Mutational analysis of an antibody Fv against a bacterial DUF6922 domain-containing protein

A loop tryptophan was the most distinctive residue of the site modelled on the target, a bacterial DUF6922 domain-containing protein. All structures and binding effects were predicted by computation, and none was measured experimentally.

Target sequence, possibly a single domain of the protein: MQLSNTAFWDVDMAKMDEDQHADFIIARVFQYGLMSDIKAVIKHYDAQTINQALKNYRGLNRQTVNFAKVLGYL

Starting Fv: VH: DVHLQESGPGLVKPSQSLSLTCYVTGYSITRSYRWTWIRQFPGNKLEWMGYISDSGSTNYNPSLKNRISITRDTSKNQFFLKLNSVTAEDTASYYCAAGDYNIPIALEYWGQGTTLTVSS VL: QIVLTQSPAIMSASPGEKVTLTCSASSTIRFDLLYWYQQKPGSSPKLWIYSTSNLASGVPARFSGSGSGTSYSLTISSLEAEDGASYFCHQGGSYPYTFGGGTKLEIK

Residues were numbered sequentially along each chain; antibody residues are marked VH or VL, and unmarked residues belong to the target. In the starting model, the tryptophan, W9, lay against VH P104, VL F31, VL L33 and VL Y97 and formed a hydrogen bond with the backbone of VL G92. Salt bridges joined D10 to VH R34, and R58 to VH D100 and VH E108. Each candidate was made from, and compared with, the incumbent, the best design up to that point.

1. VL F31→Y + VL Y97→N was predicted to weaken binding greatly. Both original rings had rested against W9, and VL F31 also against Y32. The candidate could not be placed reliably on the target, so its contacts were unknown. Asparagine probably covered the tryptophan poorly, although the hydroxyl added at VL 31 may also have contributed.

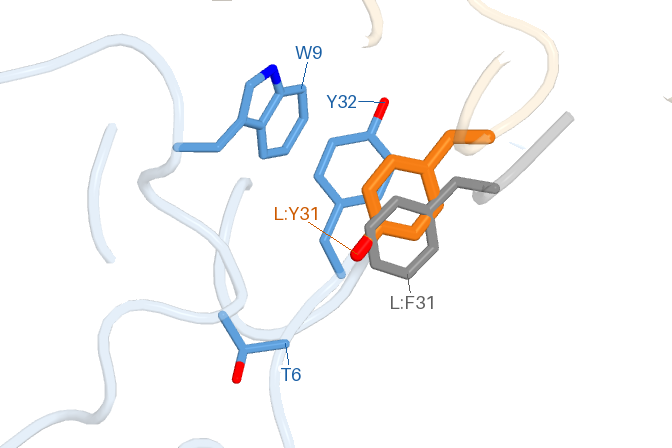
VL F31→Y is shown with T6, W9 and Y32, with the old side chain in gray, the new one in orange and target residues in blue. Throughout, dashed lines are the polar contacts of just the one model drawn; the text counts only contacts that most of the models share.

2. VH S57→H + VH Y101→R + VL F31→A ranked far worse than the incumbent. VH S57 had hydrogen-bonded to D12, VH Y101 had lain against V11 and F24, and VL F31 had covered W9 and Y32. No dependable complex emerged. Repulsion between the new arginine and R28 was one plausible cause, and the loss of aromatic surface at VL 31 another.

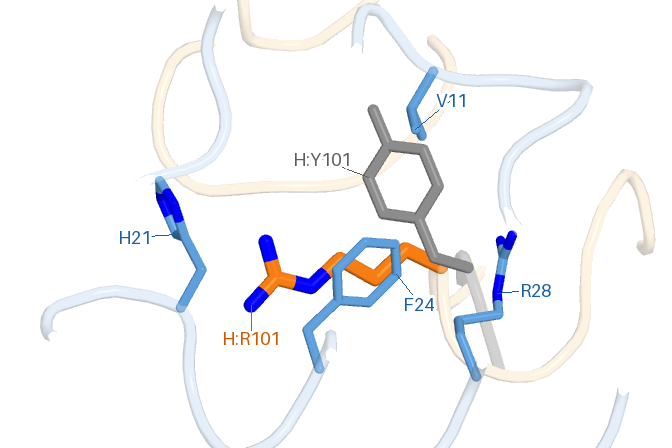
VH Y101→R is shown with V11, H21, F24 and R28.

3. VH R34→Y + VH P104→I + VL G93→V scored far below the incumbent. VH R34 had paired with D10, VH P104 had nestled among W9, R28 and Y32, and VL G93 had only grazed W9. The new binding geometry was uncertain. Proline restricts the backbone and glycine frees it, so replacing either could have reshaped a loop beside the tryptophan.

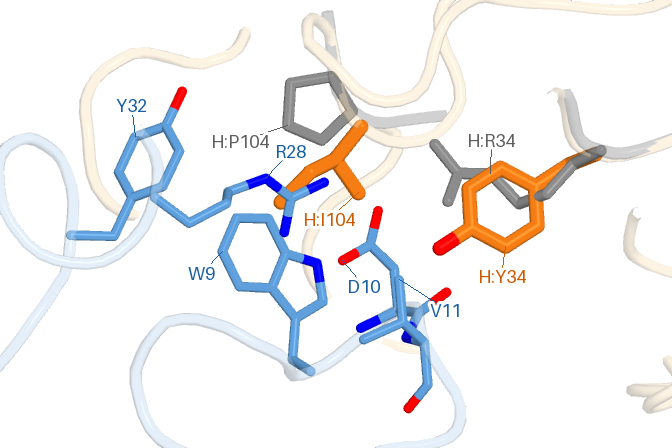
VH P104→I + VH R34→Y is overlaid on the incumbent's pose, with W9, D10, V11, R28 and Y32.

4. VH Y101→N + VL R30→Q + VL G93→K was predicted to strengthen binding, and the candidate became the incumbent. VH N101 kept the tyrosine's contact with F24 and its backbone hydrogen bond to R28, though not its contact with V11. VL Q30 gave up the arginine's hydrogen bond to the T6 backbone, whereas VL K93 lay against W9, which glycine had scarcely reached. Elsewhere, VL L33 gained Y32, VL F31 left W9, and VH R34 and VH N102 lost their hydrogen bonds to the backbones of D10 and R58, respectively. Lysine's long aliphatic stem suits an indole ring and may have outweighed these losses, but no mutation was tested alone.

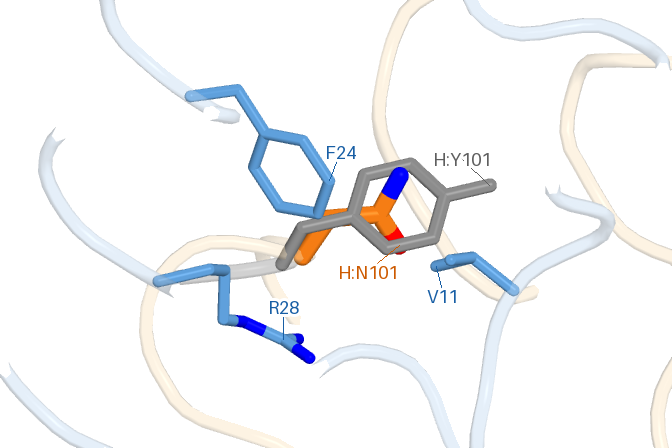
VH Y101→N is shown with V11, F24 and R28.

5. With VH I103→F + VH I105→P + VL Y97→L, predicted binding was much weaker. VH I103 had brushed R58, VH I105 had contacted D10, and VL Y97 had flanked W9. No reliable arrangement was found for their replacements. A second proline directly after VH P104 may have distorted CDR-H3, and leucine lacked the flat face that tyrosine had offered W9.

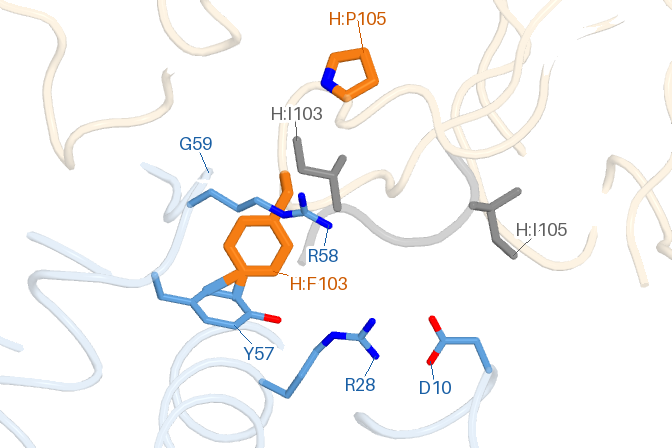
VH I103→F + VH I105→P is shown with D10, R28, Y57, R58 and G59.

6. VH S57→Y + VL F31→S ranked far worse. In the incumbent, VH S57 lay at the fringe of D12 and K15, and VL F31 rested on Y32. The candidate's placement was unresolved. Tyrosine may have crowded the CDR-H2 edge of the site, while serine offered Y32 little nonpolar surface.

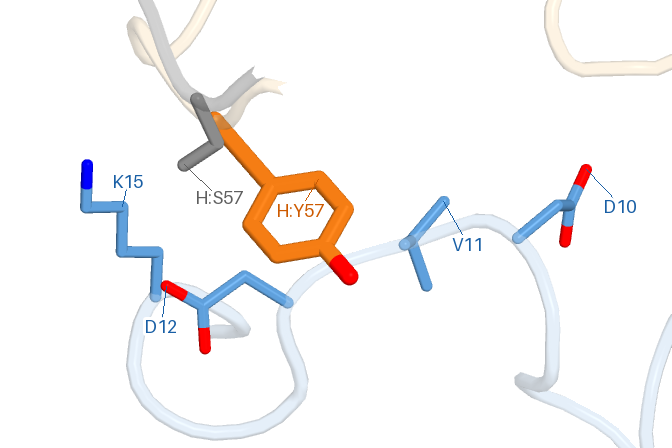
VH S57→Y is shown with D10, V11, D12 and K15.

7. VH R34→N + VH E108→D scored above the incumbent, and both mutations were carried forward. VH R34 had formed a salt bridge with D10 but had also held its positive charge near R28. Neutral VH N34 instead hydrogen-bonded to the D10 backbone, and the shorter VH D108 preserved the salt bridge with R58. VH I103 settled against R58 and VL Y50 against G59, while VH Y51 lost its hydrogen bond to the D10 backbone. Relief of charge repulsion by a small polar residue and a closer fit around R58 were both plausible explanations, and they could not be separated.

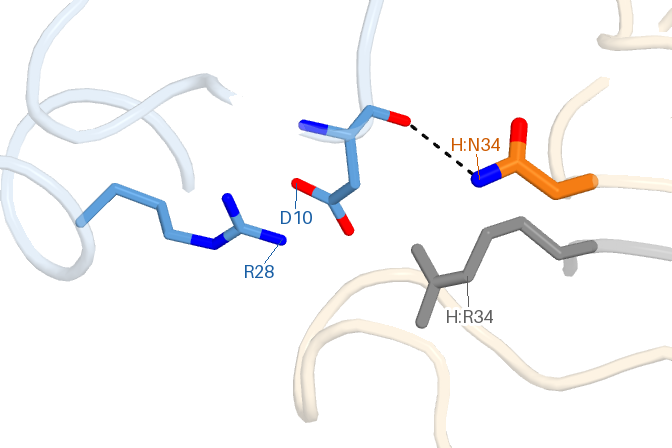
VH R34→N is shown with D10 and R28.

8. VH D100→L + VL L33→F + VL Y97→Q was predicted to weaken binding sharply. VH D100 had formed a salt bridge with R58, VL L33 had spanned W9 and Y32, and VL Y97 had bordered W9. The model gave no trustworthy new contacts. Leucine could not supply the lost negative charge, and the two VL mutations may have disturbed the fit around the tryptophan.

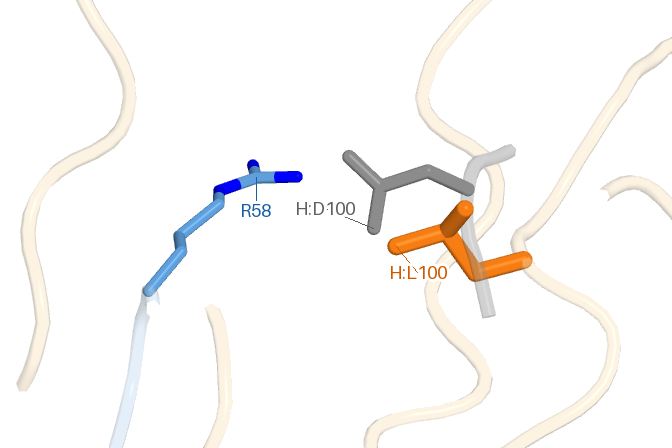
VH D100→L is overlaid on the incumbent's pose, with R58.

9. VH I103→L + VH P104→L + VL Y97→K scored far below the incumbent. VH I103 had leaned on R58, VH P104 on W9, R28 and Y32, and VL Y97 on W9. No well-defined complex was obtained. Both leucines kept CDR-H3 nonpolar, which suggested that the cost lay in altered shape, in the exchange of a ring for a charge at VL 97, or in both.

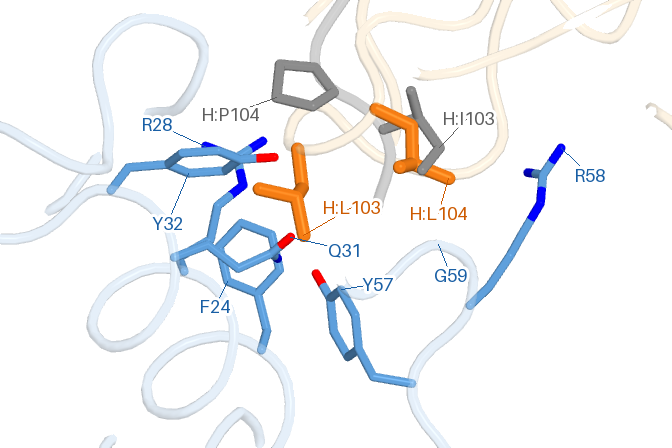
VH I103→L + VH P104→L is overlaid on the incumbent's pose, with target residues including R28, Y32, Y57 and R58.

10. With VH I105→L + VL G92→P + VL Y97→G, the modelled interface deteriorated greatly. VH L105 retained the contact with D10, but VL P92 lost the glycine's backbone hydrogen bond to W9 and hardly reached that residue. VL G97, unlike the tyrosine, made no persistent contact. VH N101 also parted from F24. A new salt bridge between VH D54 and K15 apparently could not compensate for the looser hold on W9.

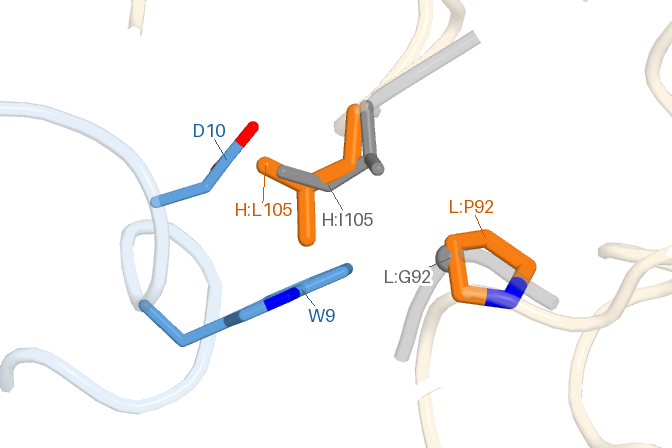
VH I105→L + VL G92→P is shown with W9 and D10.

11. For VH P104→R + VL F31→R, predicted binding was far weaker. Both original residues had touched Y32, and the proline also W9 and R28. The arginines could not be located with confidence. Two long, positively charged side chains were probably ill suited to an aromatic patch that already adjoined R28.

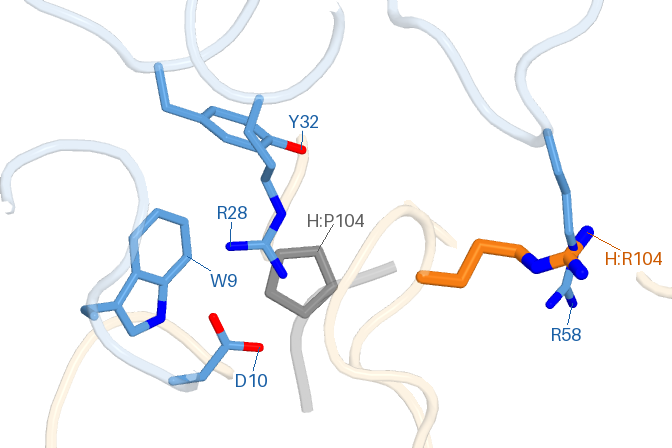
VH P104→R is overlaid on the incumbent's pose, with W9, D10, R28, Y32 and R58.

12. VH P104→K + VL F31→L + VL K93→V ranked far worse than the incumbent. All three original residues had helped to cover W9 or Y32, and no credible binding mode remained. Lysine at VH 104 may have been repelled by R28, while leucine and valine may have been too short to reproduce the VL contacts with Y32 and W9.

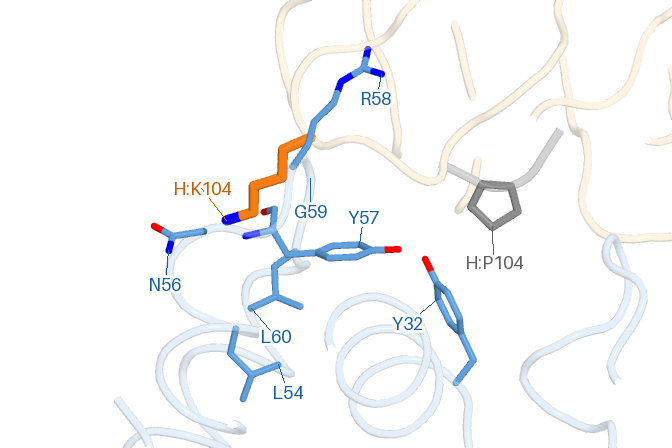
VH P104→K is overlaid on the incumbent's pose, with target residues including Y32, Y57, R58 and G59.

13. VH I103→F + VL Y50→R + VL Y97→H was predicted to weaken binding substantially. The Fv adopted a different orientation, in which VH F103 lay against L3, S4, N5 and M13, whereas the isoleucine had met R58. The framework contact of VL Y50 with G59 and the contact of VL Y97 with W9 disappeared, and neither replacement found a stable partner. The phenylalanine's new contacts thus seemed a poor exchange for the original arrangement.

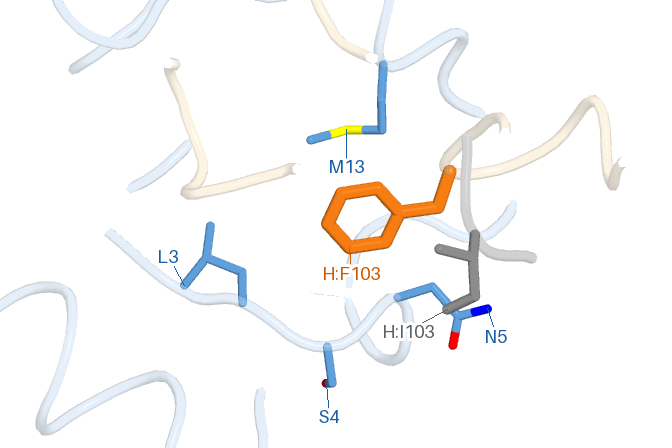
VH I103→F is shown with L3, S4, N5 and M13, with the incumbent overlaid on the candidate's pose.

14. VH P104→S + VL L33→F scored far below the incumbent. The proline and leucine had each contacted both W9 and Y32, and the candidate had no convincing placement. Serine may have loosened CDR-H3 and reduced its nonpolar surface, or phenylalanine may have been too bulky beside the two target rings.

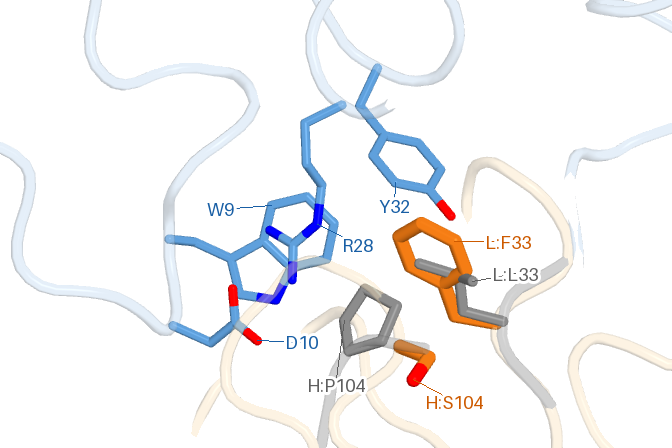
VH P104→S + VL L33→F is overlaid on the incumbent's pose, with W9, D10, R28 and Y32.

15. With VH Y51→N + VL F31→M + VL Y50→N, predicted binding was much weaker. VH Y51 had only skimmed D10, but VL F31 had rested on Y32 and VL Y50 on G59. The new geometry was too uncertain for contacts to explain the result, although removing three aromatic rings could have cost both packing and loop support.

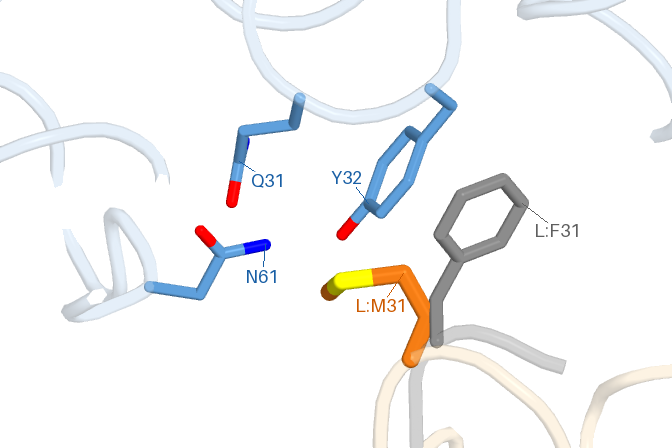
VL F31→M is overlaid on the incumbent's pose, with Q31, Y32 and N61.

Candidate 7 was the best design overall and ranked far better than the starting Fv. It carried VH R34→N + VH Y101→N + VH E108→D + VL R30→Q + VL G93→K, and its interface was predicted with confidence.

Final Fv: VH: DVHLQESGPGLVKPSQSLSLTCYVTGYSITRSYNWTWIRQFPGNKLEWMGYISDSGSTNYNPSLKNRISITRDTSKNQFFLKLNSVTAEDTASYYCAAGDNNIPIALDYWGQGTTLTVSS VL: QIVLTQSPAIMSASPGEKVTLTCSASSTIQFDLLYWYQQKPGSSPKLWIYSTSNLASGVPARFSGSGSGTSYSLTISSLEAEDGASYFCHQGKSYPYTFGGGTKLEIK

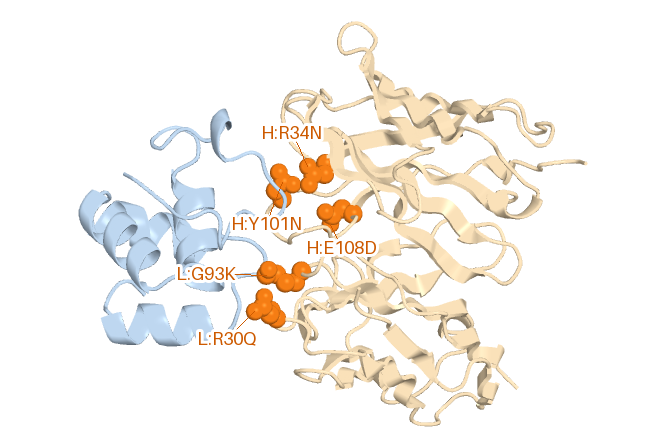
The final complex is shown with the target in pale blue, the Fv in pale orange and side chains that differ from the start as orange spheres.

Because mutations were always combined, the preferences of individual positions remained inferences. The predictions chiefly favored a close enclosure of W9 and Y32: a compact proline at VH 104 and a leucine at VL 33 touching both, phenylalanine at VL 31 against Y32, and tyrosine at VL 97 and a long lysine at VL 93 against W9. Glycine at VL 92 added a backbone hydrogen bond to the tryptophan. Around R58, they favored acidic side chains at VH 100 and VH 108, isoleucine at VH 103, and the VL Y50 ring against G59.

Small, neutral polar residues suited much of the remainder. In the final model, VH N34 hydrogen-bonded to the backbone of D10, which VH I105 also contacted, while VH S55 bonded to D12 and VH N102 to Y57. VH N101 met V11, F24 and R28. The predictions argued against positive charge near R28, extra bulk at VL 33 and, most consistently, replacement of VH P104, VL F31 or VL Y97, since every candidate that altered one of these three ranked far worse.